Client: The target is a domain from a Eubacteriales protein annotated as containing a DNA mimic DMP19 C-terminal domain. The site is mostly helical, with acidic side chains flanking aromatic and aliphatic ones.

Target sequence: MENYAKPILENTKIPQNAVYGIYEVLIDKQSDNISLNEIERDVYLICNYEGEINNGGFDQFLFNGYNTNLFDGEFVKLTKEALLKIKANKNAEFIDSAMNIVGESKTGAETDEQAEQLSELDNLFYKYPEDLSQLQLNYIEEHIDLFIK

Starting minibinder, 65 residues: MRKRKVSFAEMVEAAVQIRKALEGDEPITDEQLERYEEAIDSVDLPDELMEGVKEEFEKVKKENQ

Predicted starting complex, target first:
Amino acid sequence: MENYAKPILENTKIPQNAVYGIYEVLIDKQSDNISLNEIERDVYLICNYEGEINNGGFDQFLFNGYNTNLFDGEFVKLTKEALLKIKANKNAEFIDSAMNIVGESKTGAETDEQAEQLSELDNLFYKYPEDLSQLQLNYIEEHIDLFIK
Amino acid sequence: MRKRKVSFAEMVEAAVQIRKALEGDEPITDEQLERYEEAIDSVDLPDELMEGVKEEFEKVKKENQ
């Protein structure tokens, strides 16, 4: 077994690119039915969160997160917990806000008002009040010995 | 209208598996090819982010013919 994160961090100077390289390994492990440890899962969830919102907003994040069997259906909850672990407290609050906007809906926004409110939340996310890539790098480095292929 | 939203994780998986197929590591099944085509076609990202993936996917489609 070999540590896959160390060479990525050594050879990749831009934090976002380093985290994305690690995310690709996590995706590949899941495709091969290799279990993620808790730290790897946290990084996977946060990368997914960031990618979903940049691709389709909080609407997409909630829809896909509520409609997956991954992690025993606790995808959205575990994503918030992972954000708190890396000290992305503002982003954890964004998840709470998104959930409050859609209420009990499992399909995202169902009204024009909900869609508008989610779009305004997306705009707050796009300002990047927290440097998610750097926060994730700090978390990865703190737990570096757990990134084993 | 269909409500399926292709996830970011599905798009990244498609990119990783296409790369592995081009490098000869693992063959792509017809089922995987259909799934990856749906993922690539459904993503609403800027073209410069997806250009390499789309180009590699077209190579795999030609090789599968």
């Amino acid at each position: 077994m070999e540590n896959y994160a160390k060479p990525i961090l050594e050879n990749t100077k831009i934090p976002q690119n380093a985290v994305y390289g690690i995310y690709e390994v996590l995706i590949d492990k899941q495709s091969d039915n290799i279990s993620l440890n808790e730290i790897e899962r946290d990084v996977y969830l946060i990368c997914n969160y960031e990618g979903e919102i940049n691709n389709g907003g909080f609407d997409q994040f909630l829809f896909n997160g509520y409609n997956t069997n991954l992690f025993d259906g606790e995808f959205v909850k575990l994503t918030k917990e992972a954000l708190l672990k890396i000290k992305a407290n503002k982003n954890a609050e964004f998840i709470d806000s998104a959930m409050n906007i859609v209420g009990e809906s499992k399909t995202g926004a169902e009204t024009d008002e909900q869609a508008e409110q989610l779009s305004e939340l997306d705009n707050l996310f796009y300002k990047y009040p927290e440097d998610l890539s750097q926060l994730q790098l700090n978390y990865i480095e703190e737990h570096i010995d757990l990134f084993i292929k | 209208m269909r409500k399926r939203k292709v996830s970011f994780a599905e798009m990244v998986e498609a990119a990783v598996q296409i790369r592995k197929a081009l490098e000869g590591d693992e063959p792509i099944t017809d089922e995987q090819l259909e799934r990856y085509e749906e993922a690539i076609d459904s993503v609403d990202l800027p073209d410069e982010l997806m250009e390499g993936v789309k180009e590699e996917f077209e190579k795999v489609k030609k090789e599968n013919q």

Consultant: All structures and binding effects here are computed predictions, not measurements. The binder's first helix lays Phe8 and Val12 against a patch around target Tyr23, while binder Lys5, Arg19 and Lys20 pair with target Asp59, Glu24 and Asp28, respectively. Each candidate modifies the working design, the best binder so far, and is compared with it.

Client: What does p.Val43Ile do, in a binder loop?

Consultant: Predicted affinity is essentially unchanged. Valine grazes target Asn55 and isoleucine makes no lasting contact, suggesting a peripheral position. The starting design stays.

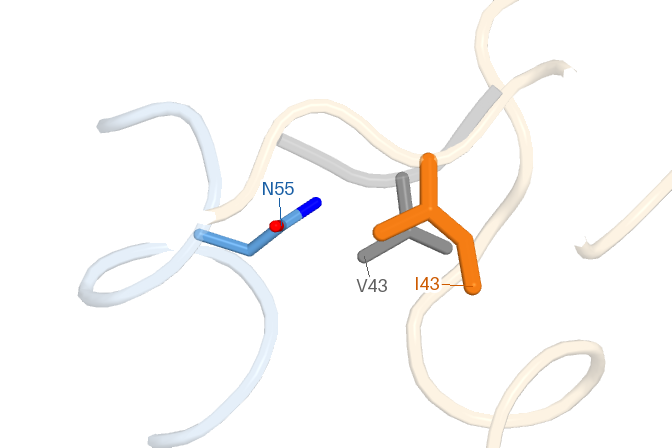
Binder p.Val43Ile near target Asn55, with the old side chain gray, the new one orange and target residues blue. The close-ups each come from a single predicted structure, whose polar contacts are dashed; the description keeps to bonds found in a majority of the models.

Client: And p.Ala9Val in the first helix, with p.Val43Asn?

Consultant: Predicted affinity decreases. Ala9 skims target Tyr23, Ile27, Tyr44 and Asn48, so valine may crowd that space. With no reliable placement of the binder, either substitution could be responsible.

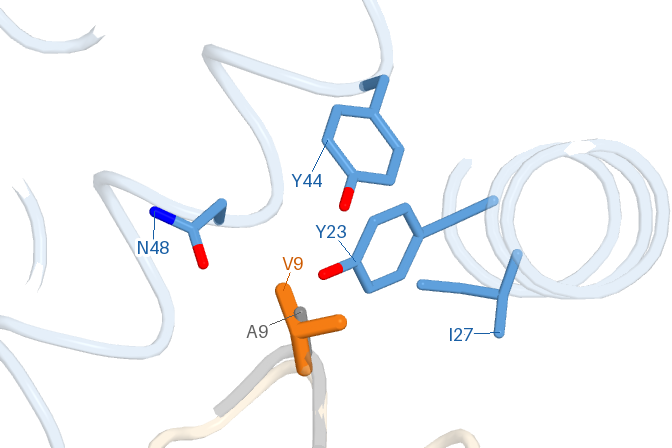
p.Ala9Val beside target Tyr23, Ile27, Tyr44 and Asn48.

Client: What about p.Arg4Lys with p.Val12Leu?

Consultant: This candidate ranks worse, and its binding mode is uncertain. Loop residue Arg4 only brushes target Phe63, whereas Val12 nestles against target Tyr20, Tyr23 and Ile27, where leucine may be too long.

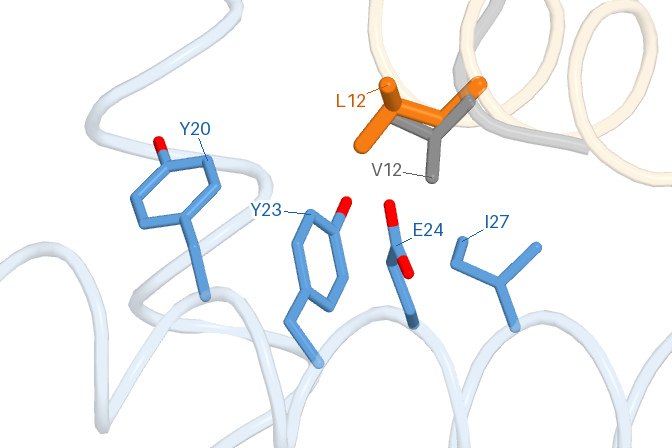
p.Val12Leu among target Tyr20, Tyr23, Glu24 and Ile27.

Client: Suppose we combine p.Phe8Leu and p.Val12Phe.

Consultant: That comes out far behind in the prediction, with no dependable pose. Phe8 rests against target Tyr23, Gly51 and Glu52. Removing its flat ring while enlarging position 12 plausibly spoils the central fit.

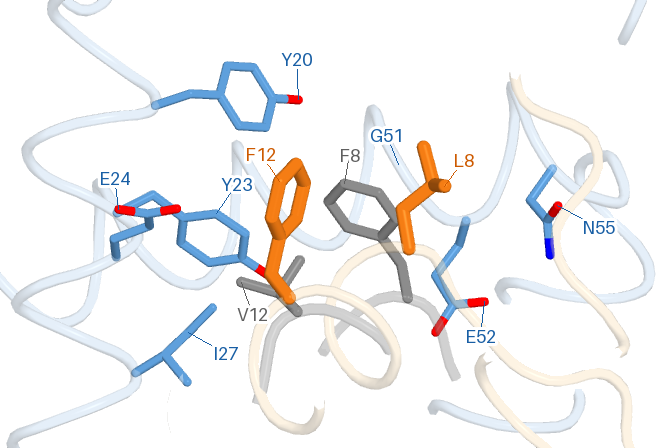
p.Phe8Leu and p.Val12Phe facing target Tyr20, Tyr23, Ile27, Gly51 and Glu52.

Client: How about p.Arg19Tyr with p.Asp44Thr?

Consultant: The pair is expected to reduce affinity. Tyrosine cannot reproduce Arg19's salt bridge to target Glu24, while loop residue Asp44 merely grazes target Asn55. The new contacts are unresolved.

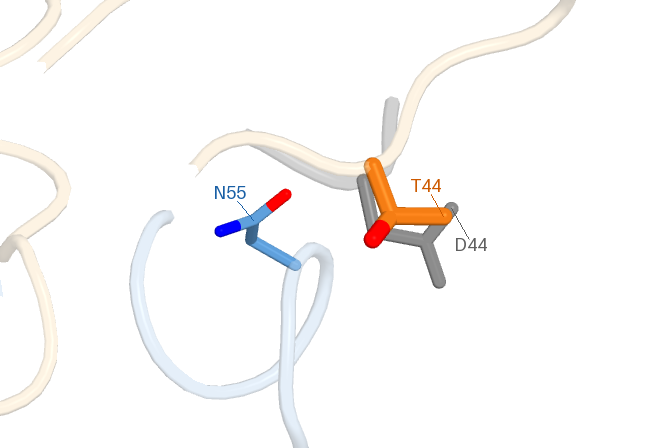
p.Asp44Thr near target Asn55.

Client: What does p.Val16Lys do alone?

Consultant: Predicted affinity decreases, and the binder finds no clear position. Val16 lies against target Glu24 and Asp28. Lysine complements their charge, so I infer that this spot values valine's compact shape more.

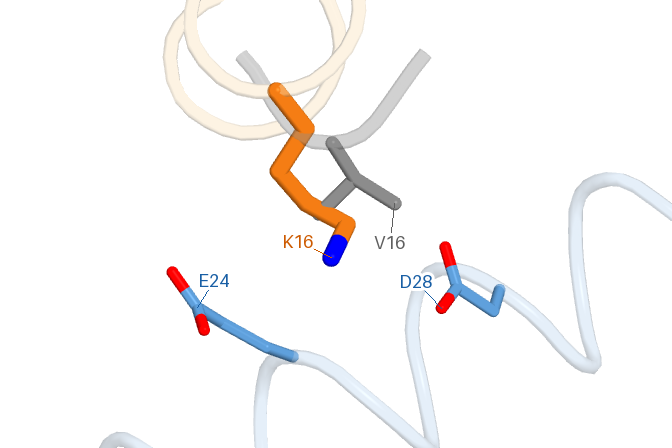
p.Val16Lys beside target Glu24 and Asp28.

Client: And p.Val16Ala with p.Leu45Ile?

Consultant: It ranks worse, without a trustworthy pose. Alanine may underfill valine's space, though changing loop residue Leu45, in light contact with target Asn55, could also matter.

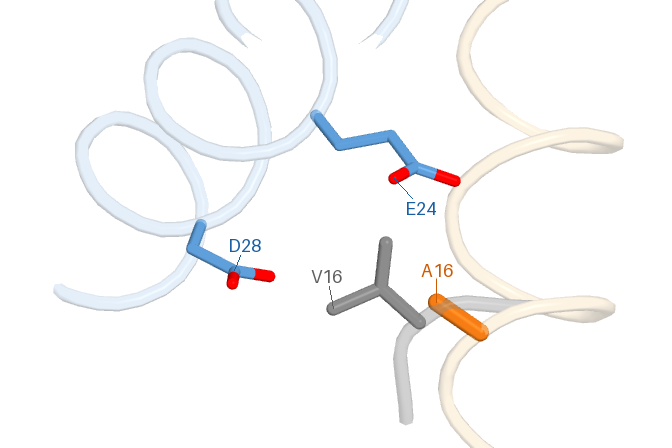
p.Val16Ala beside target Glu24 and Asp28.

Client: What happens with p.Val6His and p.Arg19Leu?

Consultant: They come out behind in the prediction, which cannot place the binder reliably. Loop residue Val6 only skims target Asn55, Gln60 and Asn64; leucine removes the charge that pairs with target Glu24.

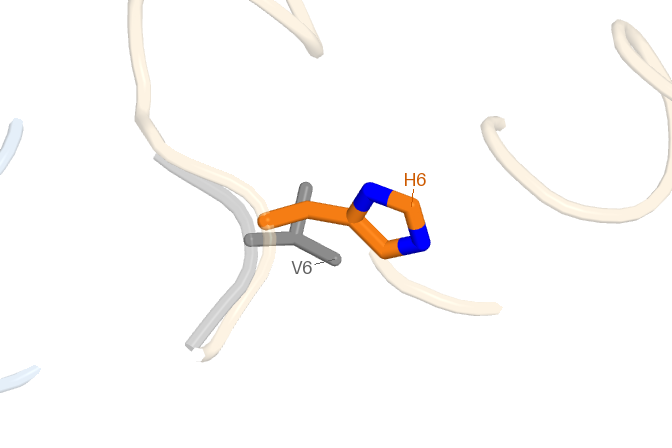
p.Val6His, with no target residue close enough to draw.

Client: How do p.Ser7Asn and p.Glu13Tyr fare?

Consultant: Predicted affinity decreases. Ser7, just before the first helix, brushes target Glu52, Gln60 and Asn64. Glu13 leans on target Ile27 and hydrogen-bonds to target Ser31, which a bulky ring may disrupt, but the new arrangement is uncertain.

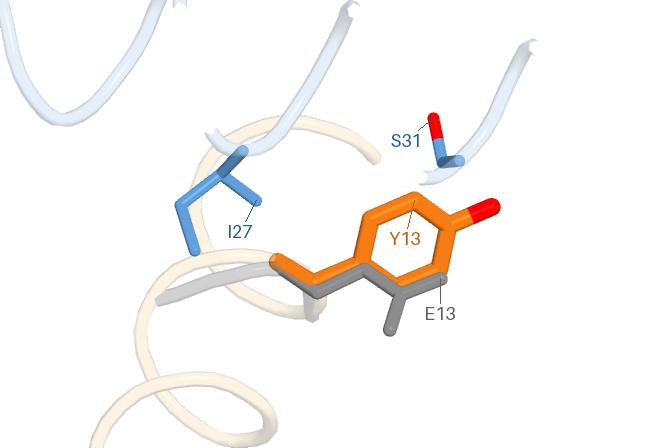
p.Glu13Tyr beside target Ile27 and Ser31.

Client: And p.Ser7Ile with p.Phe8Met?

Consultant: This ranks far worse, with no convincing pose. Flexible methionine may poorly replace the ring against target Tyr23 and Gly51. Both Phe8 replacements accompany large predicted losses, although neither is isolated.

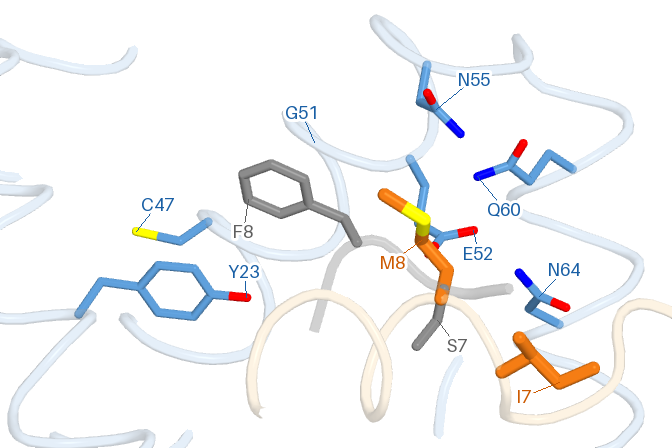
p.Ser7Ile and p.Phe8Met near target Tyr23, Gly51, Glu52, Gln60 and Asn64.

Client: What about p.Arg19Gly with p.Asp44Thr?

Consultant: That is expected to reduce affinity, and the pose is unresolved. Glycine cannot bridge to target Glu24 and may loosen the helix, but Arg19 never changes alone, so its role remains an inference. The starting binder is still the working design.

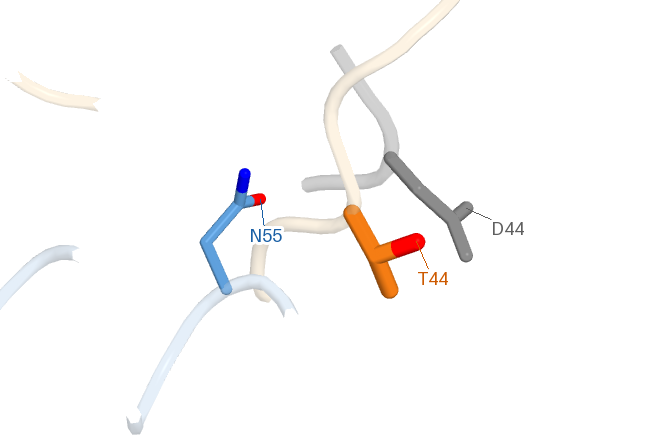
p.Asp44Thr close to target Asn55.

Client: What does p.Arg2Lys do in the N-terminal loop?

Consultant: Predicted affinity increases. Arginine has no lasting target contact, whereas lysine forms a salt bridge with target Asp59, lies against Phe63 and hydrogen-bonds to the target backbone at Thr107 and Ala109. The charge is the same, so its smaller tip probably fits better. This becomes the working design.

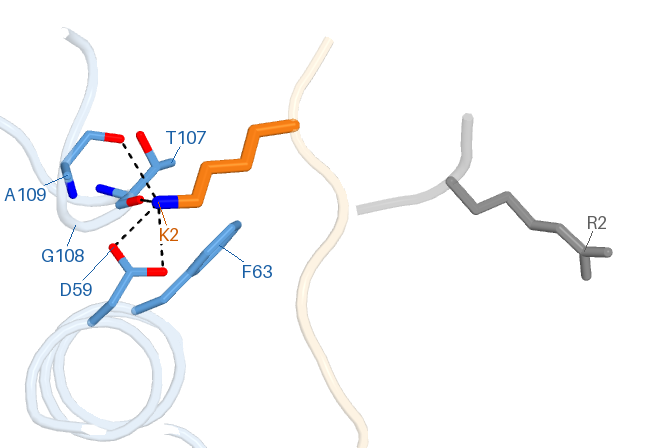
p.Arg2Lys near target Asp59, Phe63, Thr107 and Ala109, with the old binder overlaid on the new pose.

Client: And p.Gln17Lys with p.Leu49His?

Consultant: They come out ahead in the prediction. In the first helix, Gln17's hydrogen bond to target Asp28 gives way to lysine salt bridges with Asp28 and Asp32. Loop residue His49 meets target Tyr20, which leucine did not. Binder Phe8 also reaches that tyrosine, and binder Arg4 hydrogen-bonds to target Asn64. Either substitution may contribute, and both carry forward.

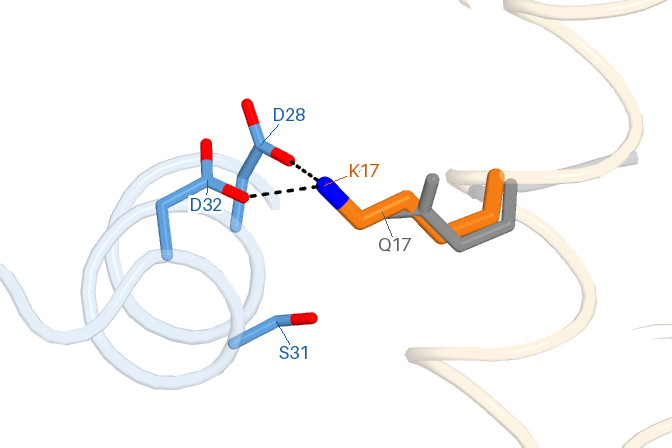
p.Gln17Lys near target Asp28, Ser31 and Asp32.

Client: What about p.Val12Tyr alone?

Consultant: Predicted affinity decreases sharply. Tyrosine hydrogen-bonds to target Tyr20's backbone and touches Glu24, but loses target Ile27, while binder Arg4 and Lys5 lose their bonds to target Asn64. The bulk probably displaces the binder, consistent with the leucine and phenylalanine candidates.

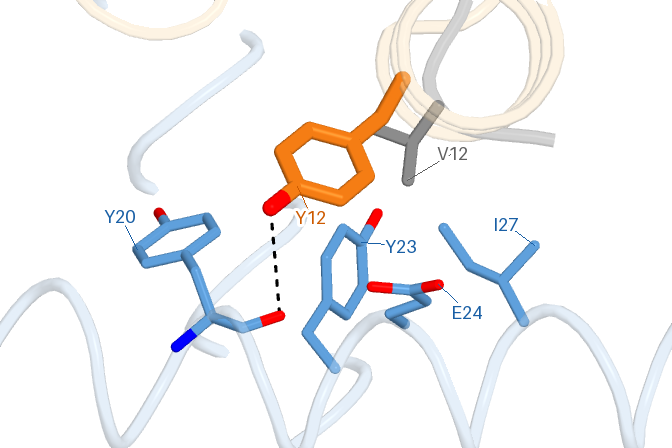
p.Val12Tyr among target Tyr20, Tyr23, Glu24 and Ile27.

Client: How about p.Arg4Gly with p.Glu13Leu?

Consultant: This ranks far worse. Glycine gives up the bond to target Asn64 and most contact with Phe63; leucine still touches target Ile27 and Ser31 but cannot hydrogen-bond to the serine. Binder Lys2 also loses target Phe63 and Thr107, suggesting a loosened N-terminal loop.

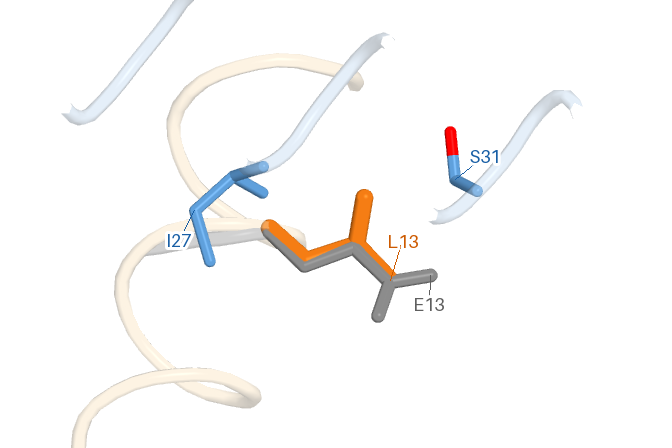
p.Glu13Leu beside target Ile27 and Ser31.

Client: And p.Ala9Gly with p.Glu13Asp?

Consultant: The combination is expected to reduce affinity. Shorter aspartate keeps target Ile27 but loses Ser31, and glycine no longer skims target Tyr44 and may weaken the helix. Binder Lys17 picks up a hydrogen bond to target Ser31 but loses its Asp32 bridge.

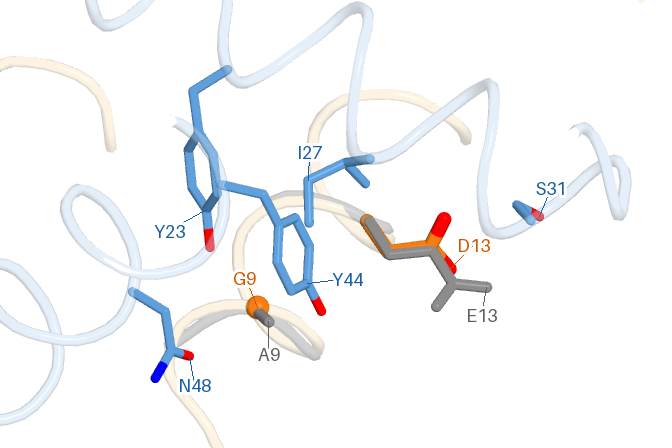
p.Ala9Gly and p.Glu13Asp facing target Tyr23, Ile27, Ser31, Tyr44 and Asn48.

Client: What about p.Glu23Lys, in the first helix, with p.Val43Ile?

Consultant: Predicted affinity increases greatly. Neither position holds a target contact before or after, so direct contacts do not explain it, although binder Lys5 regains its bridge to target Asp59. Since p.Val43Ile alone was neutral in the starting design, I suspect the charge reversal suits this acidic target. Both enter the working design.

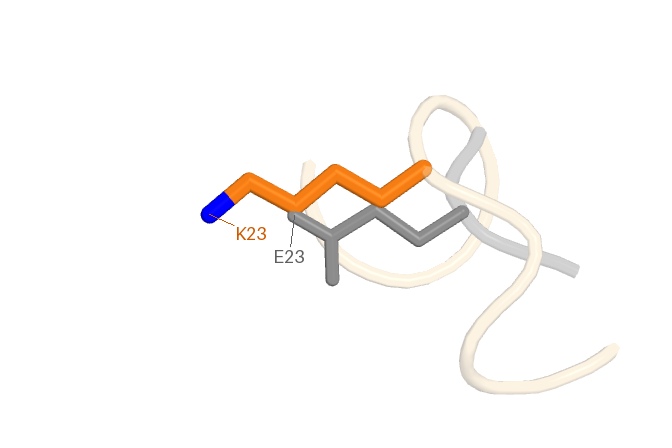
p.Glu23Lys, with no target residue near enough to draw.

Client: What does p.Glu48His do?

Consultant: It ranks about the same. This loop position goes from grazing target Asn17 to hydrogen-bonding with it, perhaps too exposed a bond to add much. The working design keeps glutamate.

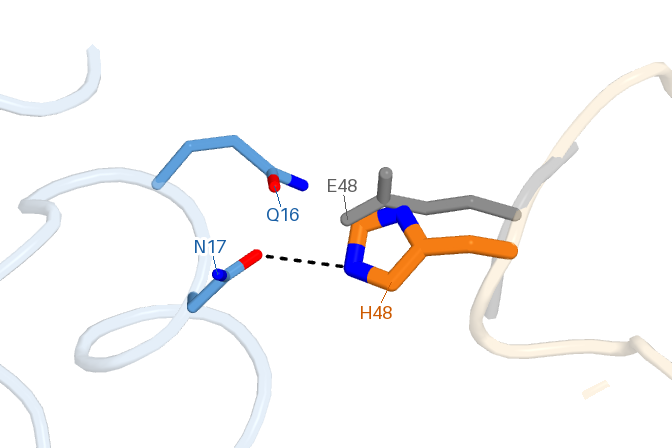
p.Glu48His near target Gln16 and Asn17.

Client: And p.Tyr36Met with p.Met50Ser?

Consultant: They come out far behind in the prediction. Tyr36, in the second helix, and loop residue Met50 lose faint contacts with target Ser31 and Tyr20, respectively. Binder Arg19 recovers its bridge to target Glu24, but binder Lys5 and Lys17 lose theirs to target Asp59 and Asp32. The original residues may support the binder's own fold.

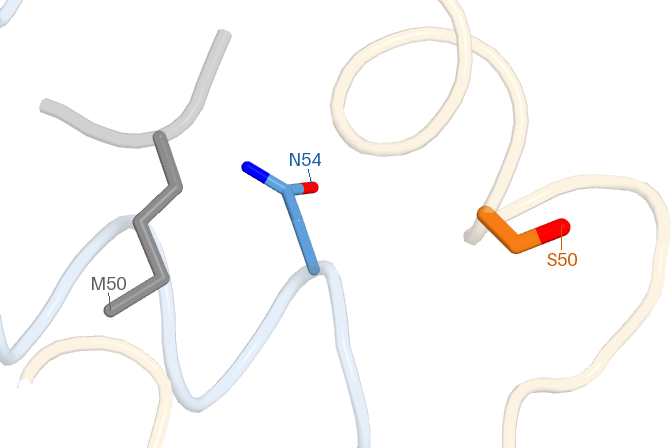
p.Met50Ser near target Asn54, with the old binder overlaid on the new pose.

Client: Which design is best overall, and what does this target want?

Consultant: The best carries p.Arg2Lys, p.Gln17Lys, p.Glu23Lys, p.Val43Ile and p.Leu49His. It ranks far better than the start, with a confidently predicted interface.

Final sequence: MKKRKVSFAEMVEAAVKIRKALKGDEPITDEQLERYEEAIDSIDLPDEHMEGVKEEFEKVKKENQ

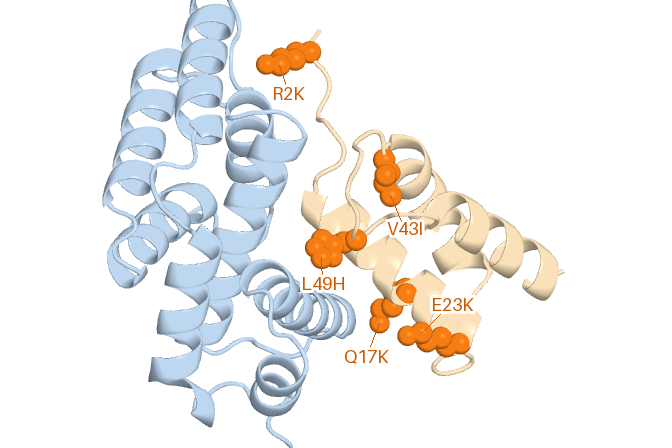
The final complex, with the target pale blue, the binder pale orange and side chains differing from the start as orange spheres.

The predictions favor a closely fitted first helix: aromatic Phe8 against target Tyr23 and Gly51, small Ala9, compact valines at 12 and 16, and Glu13 long enough to hydrogen-bond to target Ser31. Around it they favor positive charge, with binder Lys2 and Lys5 at target Asp59, and binder Lys17 and Lys20 at target Asp28, Lys17 also reaching Asp32. Binder Arg4 engages target Phe63 and Asn64, binder His49 meets target Tyr20, and lysine at binder position 23 may help from a distance.

They disfavor bulk at binder position 12 and lysine at 16, despite its acidic neighbors. With less certainty, because those substitutions came in pairs, they also argue against replacing binder Phe8, Glu13 or Arg19, or the possibly structural Tyr36 and Met50.